Q: A tryptophan on a strand of the target lies among the residues this minibinder covers. What surrounds it? The target is a DUF2155 domain-containing protein from Rhodobacterales, possibly just one domain of it.

Target sequence: MDAGMIRLAVLLTVAALLPAHAQRADTGAGVVLRAIDRITGERRDIEMPNSSIATFEGMEVEHAECRHPADNPSGDAYALLQVRNLEDETVLFRGWMIASAPALNALDHPRYDVWVLRCTMS

Starting binder, 66 residues: PFTFSPEEREIMRKLNPEKADEFLRLLEKNPVAGEIARKILSMADSEDPEFVAELLASFLDAVANQ

A: That is the target's Trp96, which forms a largely hydrophobic surface with Tyr78, Ile98 and Leu104. The site also includes the target's Gln23 to Ala25 stretch and its charged Arg67 and Asp76. The binder meets it mainly through helices 3 and 4. All structures and binding effects discussed here are predicted by computation, and none is measured in a laboratory. Each design is compared with the reference, meaning the best design so far.

Q: What does Ser46Tyr/Phe51Asp do to the starting binder?

A: Predicted binding is greatly reduced. In the reference, the binder's loop residue Ser46 rests against target Arg24, and its Phe51, on helix 4, packs against the target's Ala25, Arg67, Tyr78 and Trp96. The variant has no reliable pose. Putting a carboxylate where a well-enclosed ring sits is a likely cause, although the bulkier Tyr46 may contribute.

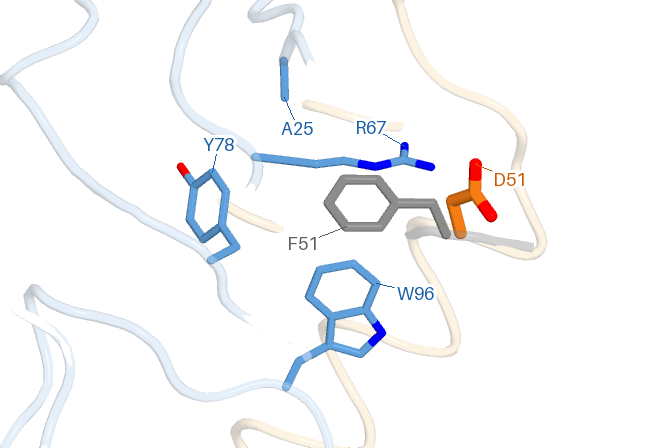
Phe51Asp laid onto the earlier pose, with the old side chain gray, the new one orange, and target Ala25, Arg67, Tyr78 and Trp96 blue. Only one of the repeated predictions is pictured each time, with dashes for its possible hydrogen bonds; only those that persist from model to model count as bonds in the text.

Q: How does Leu55Met fare?

A: It ranks lower. Leu55, on the binder's helix 4, sits against the target's Tyr78, Trp96 and Ile98, and with methionine the binder cannot be placed with confidence. Both side chains are hydrophobic, so this spot appears to favor leucine's particular shape.

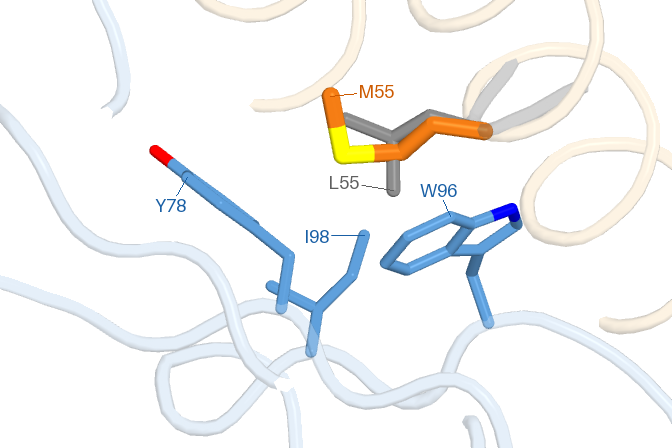
Leu55Met laid onto the earlier pose, beside target Tyr78, Trp96 and Ile98.

Q: And Ile40Phe?

A: Predicted binding is essentially unchanged, so isoleucine stays. From helix 3, the binder's Ile40 only grazes target Ile98, whereas phenylalanine packs against both that residue and target Tyr78. Added contact does not always make a better design.

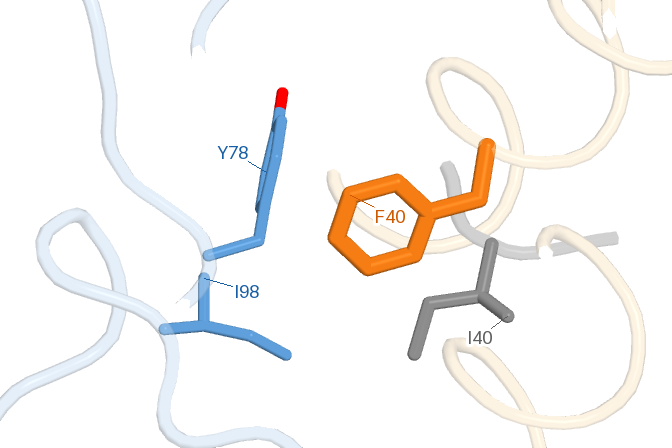
Ile40Phe with target Tyr78 and Ile98.

Q: What happens with Met43Gln/Ser58His?

A: The pair is predicted to be deleterious. The binder's Met43, on helix 3, lies against target Gln23 and Tyr78, while glutamine meets target Pro69 instead. On helix 4, His58 keeps serine's packing against target Gly95 and Trp96 and its hydrogen bond to the Trp96 backbone. However, the pose shifts. Binder Glu54 loses its hydrogen bond to Trp96, and binder Glu47 leaves target Arg24 and approaches the like charge of target Asp26. Neither substitution can be blamed alone.

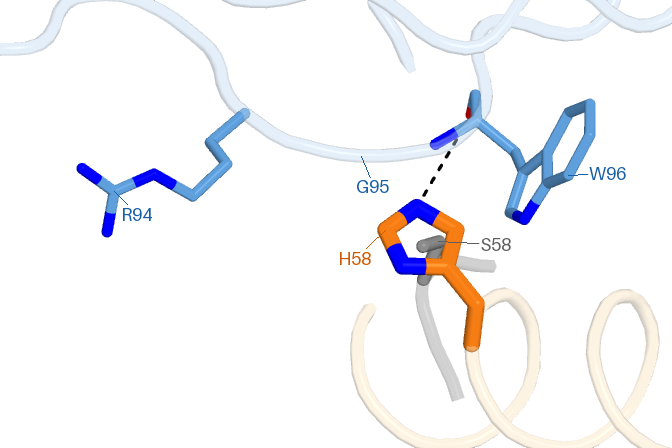
Ser58His with target Arg94, Gly95 and Trp96.

Q: What about Ser58Ile by itself?

A: Predicted affinity is much lower, and no dependable pose emerges. The binder's serine sits close enough to hydrogen-bond to the backbone of target Trp96. Isoleucine has no hydroxyl and branches right beside its own backbone, which probably suits such a close approach poorly.

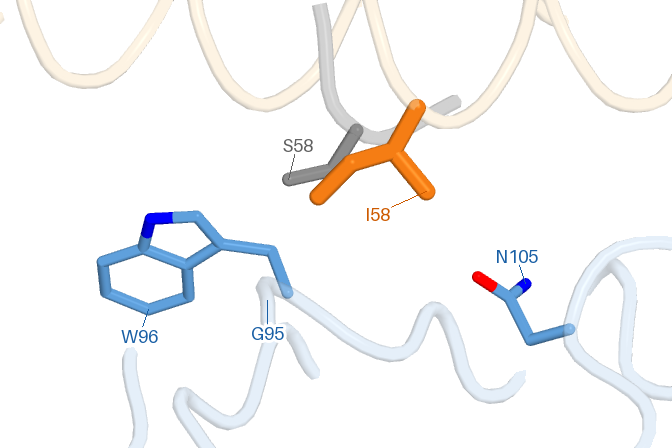
Ser58Ile with target Gly95, Trp96 and Asn105.

Q: How does Ile36Lys/Glu54Asp compare?

A: It is predicted to be neutral and is not kept. On helix 3, the binder trades the packing of Ile36 against target Ala101 for a lysine hydrogen bond to target Ser100. On helix 4, the shorter Asp54 merely brushes target Trp96, to which glutamate hydrogen-bonds. Binder Lys39 also loses its salt bridge to target Asp76, and binder Phe51 its contact with target Tyr78. These losses may be minor, or offset by the new bond.

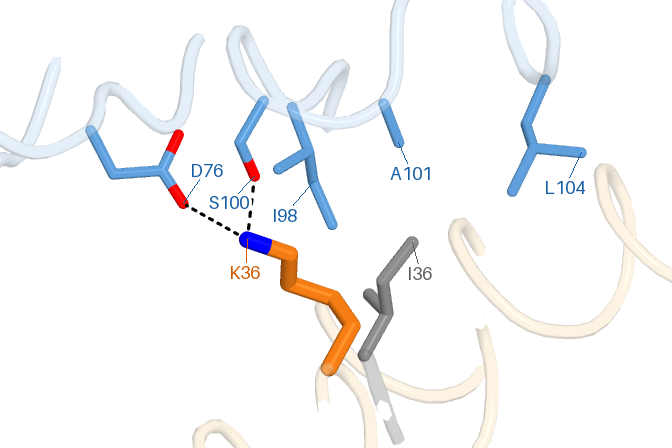
Ile36Lys with target Asp76, Ile98, Ser100, Ala101 and Leu104.

Q: What is the effect of Glu54Met?

A: That design ranks far lower and has no trustworthy pose. Methionine cannot reproduce the binder's glutamate hydrogen bond to target Trp96, but the aspartate design loses that bond too without a net penalty. The missing negative charge or polarity is therefore a more plausible explanation.

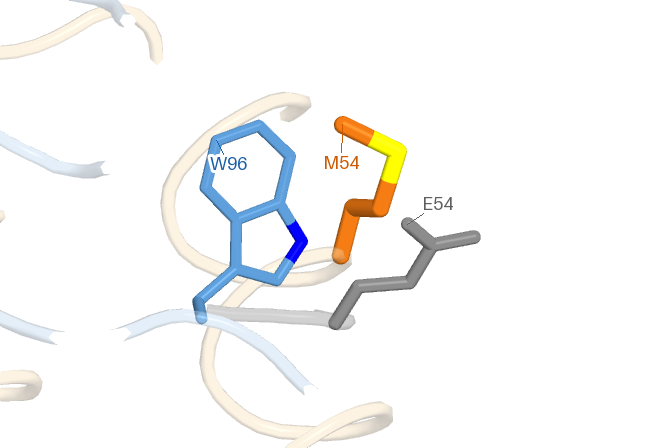
Glu54Met beside target Trp96.

Q: And Leu55Tyr/Ala62Ile?

A: Together they are predicted to be very harmful. The binder's Leu55 fits against target Tyr78, Trp96 and Ile98, and its Ala62 against target Leu104. With both enlarged, the binder's placement becomes uncertain. Crowding along this face of helix 4 is a reasonable guess, though either change could be responsible.

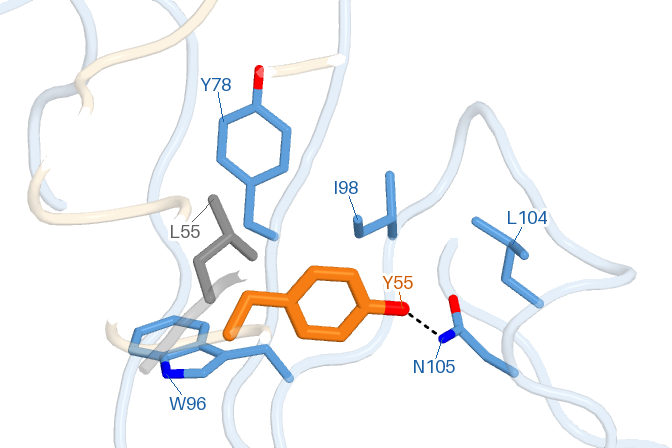
Leu55Tyr with target Tyr78, Trp96, Ile98, Leu104 and Asn105.

Q: Where does Glu54Arg land?

A: It ranks lower than the reference. The binder's arginine only skims target Trp96, and the hydrogen bond is gone. This fits a preference for an acidic residue here, although the contacts do not explain why reversing the charge costs less than methionine does.

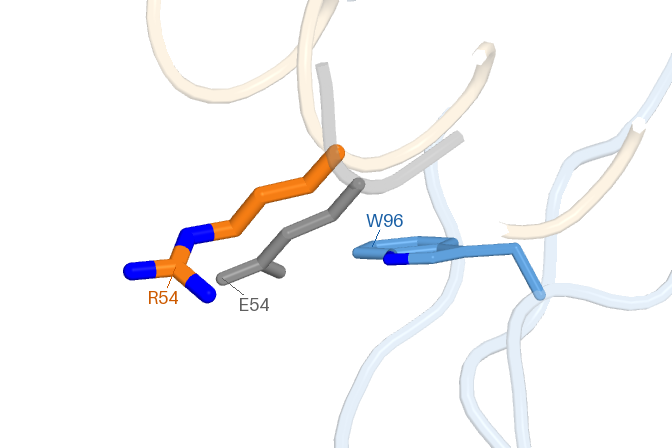
Glu54Arg beside target Trp96.

Q: What does Met43Tyr do?

A: Predicted binding is greatly improved, and this design becomes the reference. The binder's tyrosine keeps methionine's contacts with target Gln23 and Tyr78, extends to target Arg24 and Ala25, and hydrogen-bonds to Tyr78. Elsewhere, binder Ser42 gains contact with Gln23, while binder Ser58 loses contact with target Gly95. A broad, rigid ring with a polar tip seems well matched to this partly polar region.

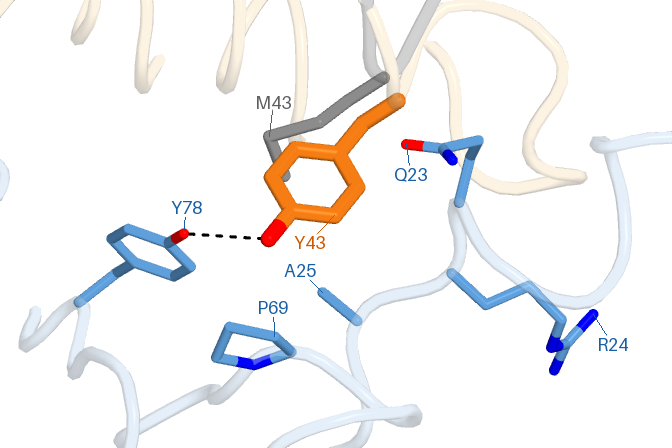
Met43Tyr with target Gln23, Arg24, Ala25, Pro69 and Tyr78.

Q: With Tyr43 in the binder, what comes of Ala33Leu/Ile36Leu?

A: Predicted affinity is higher, and both substitutions join Tyr43 in the reference. The binder's Ala33 has no consistent partner, but leucine there reaches target Leu104. Binder position 36 switches from target Ala101 to Ile98. Helix 3 thus seems to cover more of the hydrophobic surface, though the credit cannot be divided between the leucines.

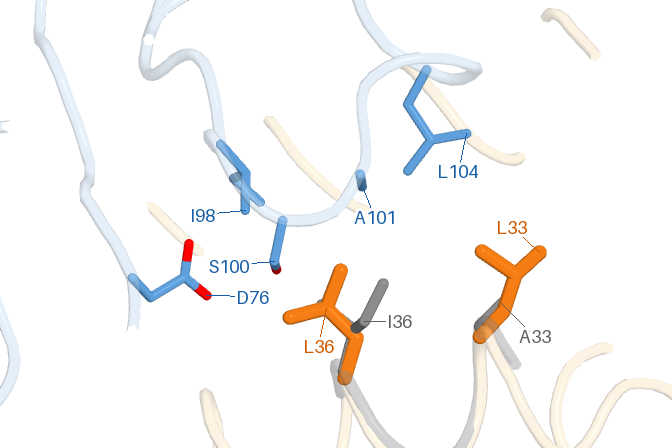
Ala33Leu/Ile36Leu with target Asp76, Ile98, Ser100, Ala101 and Leu104.

Q: How about Leu55Thr/Phe59Leu?

A: This design ranks far lower. In the reference, binder Leu55 covers target Tyr78, Trp96 and Ile98, and binder Phe59, a helical turn along, covers target Ile98 and Leu104. The variant yields no convincing pose. Shrinking both side chains probably leaves the center of the interface underfilled, but their separate effects are unknown.

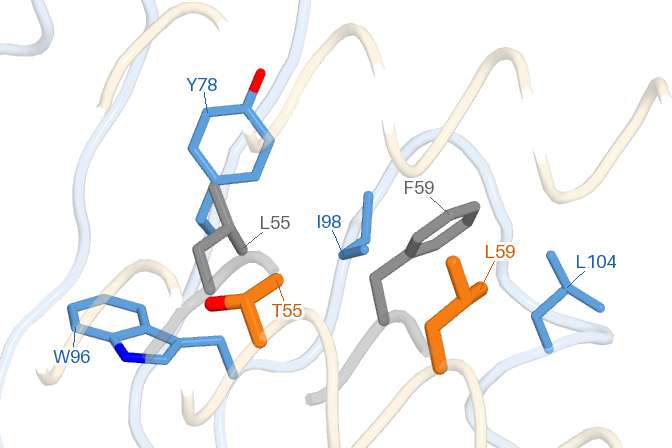
Leu55Thr/Phe59Leu with target Tyr78, Trp96, Ile98 and Leu104.

Q: What does Glu54Asp do on its own?

A: It is predicted to be harmless, though without a gain, so glutamate stays. The binder again exchanges its hydrogen bond to target Trp96 for a glancing contact. Set beside methionine and arginine, this suggests that the carboxylate matters more than that particular bond.

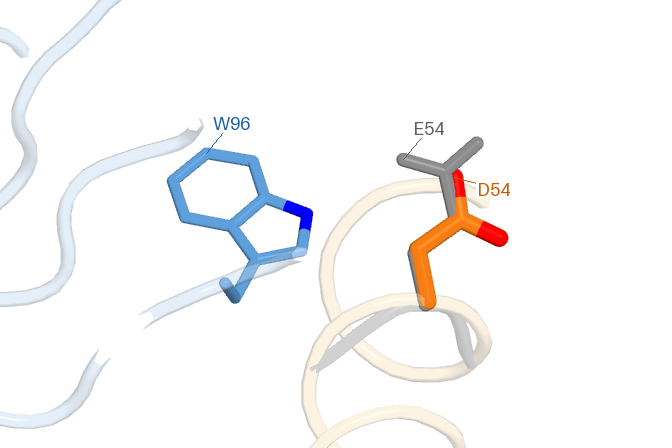
Glu54Asp beside target Trp96.

Q: And Ser42Asn/Tyr43Ile?

A: Predicted binding is sharply reduced. Binder position 42 hardly reaches target Gln23 with either side chain. At position 43, isoleucine still packs against target Tyr78 but loses the hydrogen bond and the packing along target Gln23, Arg24 and Ala25. New packing of binder Lys39 against target Asp76 and a backbone hydrogen bond between binder Ala44 and target Gln23 do not compensate. Losing tyrosine is the likelier cause, though this pair does not isolate it.

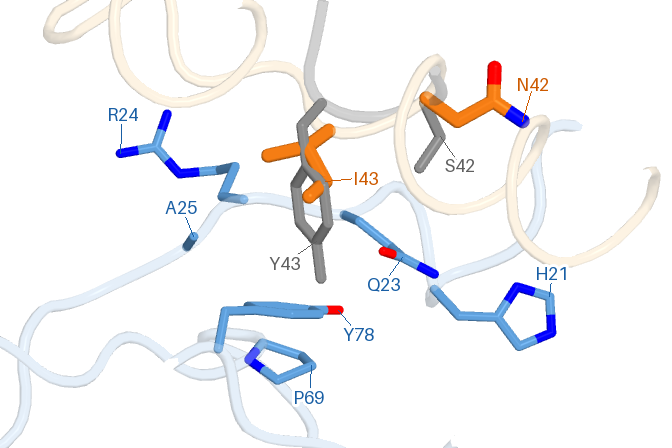
Ser42Asn/Tyr43Ile with target His21, Gln23, Arg24, Ala25, Pro69 and Tyr78.

Q: What follows from Ser42Ala/Leu55Ser?

A: The combination is predicted to be strongly deleterious, and the binder has no well-defined placement. Its Ser42 has only a marginal contact with target Gln23 to lose, whereas its Leu55 nestles among target Tyr78, Trp96 and Ile98. Suspicion falls mainly on putting a small polar serine in that hydrophobic setting.

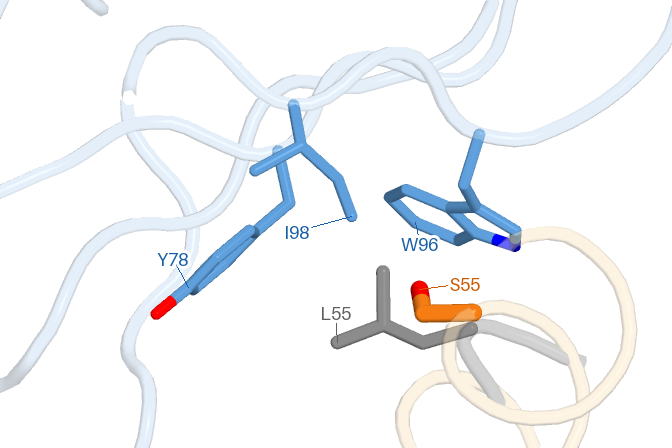
Leu55Ser laid onto the earlier pose, beside target Tyr78, Trp96 and Ile98.

Q: How does Lys19Leu fare?

A: It ranks about level with the reference and is not adopted. Neither side chain at this binder loop position makes a lasting contact with the target, which probably explains why removing the charge matters so little.

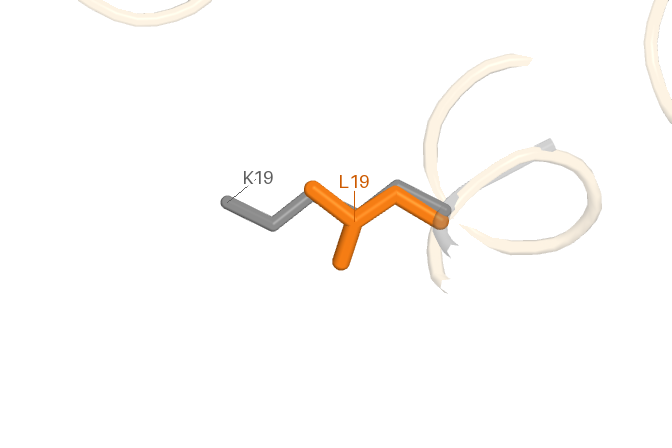
Lys19Leu, with no target residue near enough to draw.

Q: What about Asp61Glu?

A: Predicted affinity is about the same, and the reference stands. Although position 61 is on the binder's helix 4, neither aspartate nor the longer glutamate engages the target consistently.

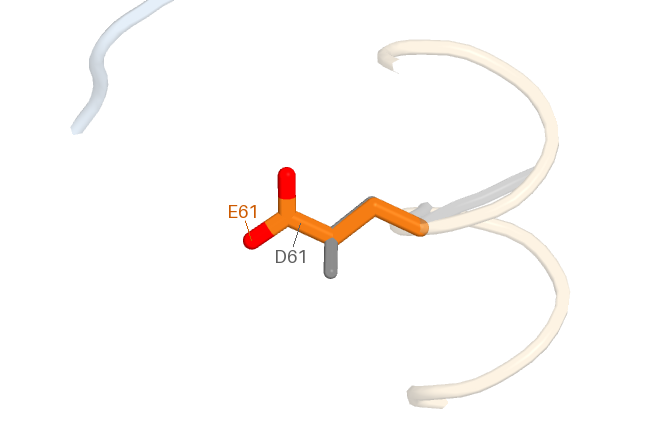
Asp61Glu, with no target residue within drawing distance.

Q: And Asp48Glu?

A: It is predicted to be neutral, so aspartate is retained. Either acid in this binder loop forms a salt bridge with target Arg67. Binder Lys39 exchanges its salt bridge to target Asp76 for a hydrogen bond to target Gln23 and packing against target Pro69. Binder Ser46 gains a hydrogen bond to the Gln23 backbone, and binder Phe51 loses contact with target Tyr78. These rearrangements appear to balance out.

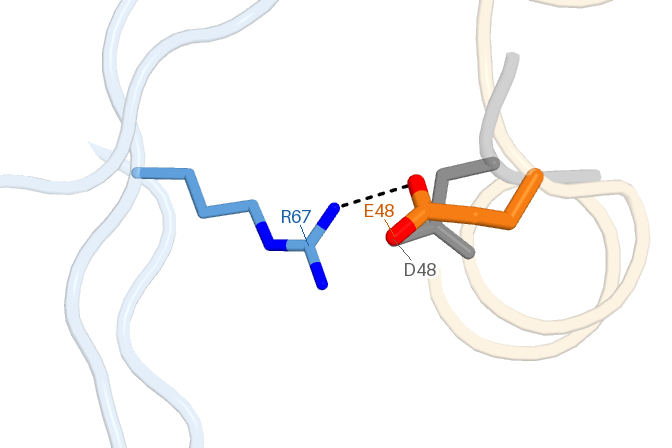
Asp48Glu beside target Arg67.

Q: What does Ser58Ile do in the current reference?

A: Predicted binding is again greatly reduced. The binder's isoleucine packs against target Trp96, Ile98, Leu104 and Asn105, but the hydrogen bond to the Trp96 backbone disappears. Binder Leu36 and Gln66 also lose their respective contacts with target Ile98 and Leu104. Binder Ile40 gains packing against target Tyr78, and binder Ser46 and Glu47 gain hydrogen bonds to the target backbone at Gln23 and Ala25. Apparently none of this replaces serine's close polar fit.

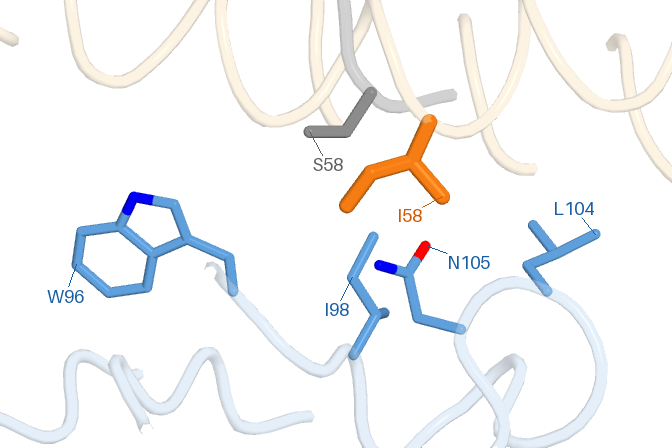
Ser58Ile, with the old binder laid onto the new pose, beside target Trp96, Ile98, Leu104 and Asn105.

Q: Which design is best overall?

A: The one carrying Ala33Leu/Ile36Leu/Met43Tyr. It ranks far higher than the starting binder, and its interface is predicted with confidence.

Its sequence: PFTFSPEEREIMRKLNPEKADEFLRLLEKNPVLGELARKILSYADSEDPEFVAELLASFLDAVANQ

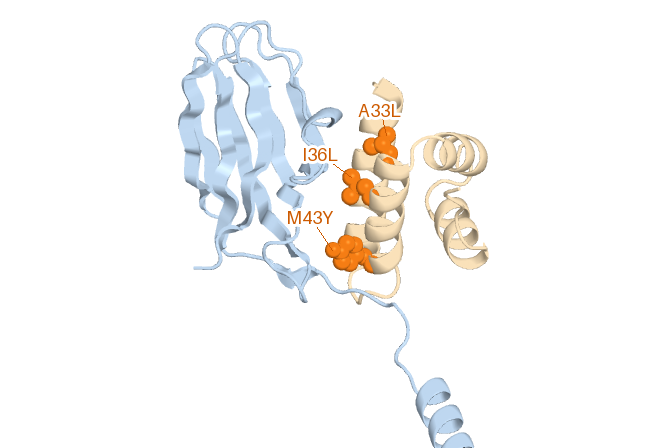
The whole final complex, with the target pale blue, the binder pale orange, and the Ala33Leu/Ile36Leu/Met43Tyr side chains as orange spheres.

Q: So what does this target want from a binder?

A: The predictions favor a closely fitted hydrophobic face on helix 4, with binder Phe51, Leu55, Phe59 and Ala62 covering the target's Tyr78, Trp96, Ile98 and Leu104. Leucine is preferred at 55 even over methionine, while the evidence for the other positions comes from paired substitutions. On the same helix, they favor serine at 58, bonded to the target's Trp96 backbone, and an acid of either length at 54.

On the binder's helix 3, the clearest predicted gain is tyrosine at 43, lying along target Gln23 to Ala25 and hydrogen-bonding to target Tyr78. Leucines at 33 and 36, taken together, are also predicted to be helpful. Binder Lys39 and Asp48 supply salt bridges to target Asp76 and Arg67, although designs that lose the former can rank just as well.

The predictions argue against putting polar or very differently sized residues in the binder's hydrophobic face, giving up tyrosine at 43, placing methionine or arginine at 54, or placing isoleucine at 58, even when it adds packing.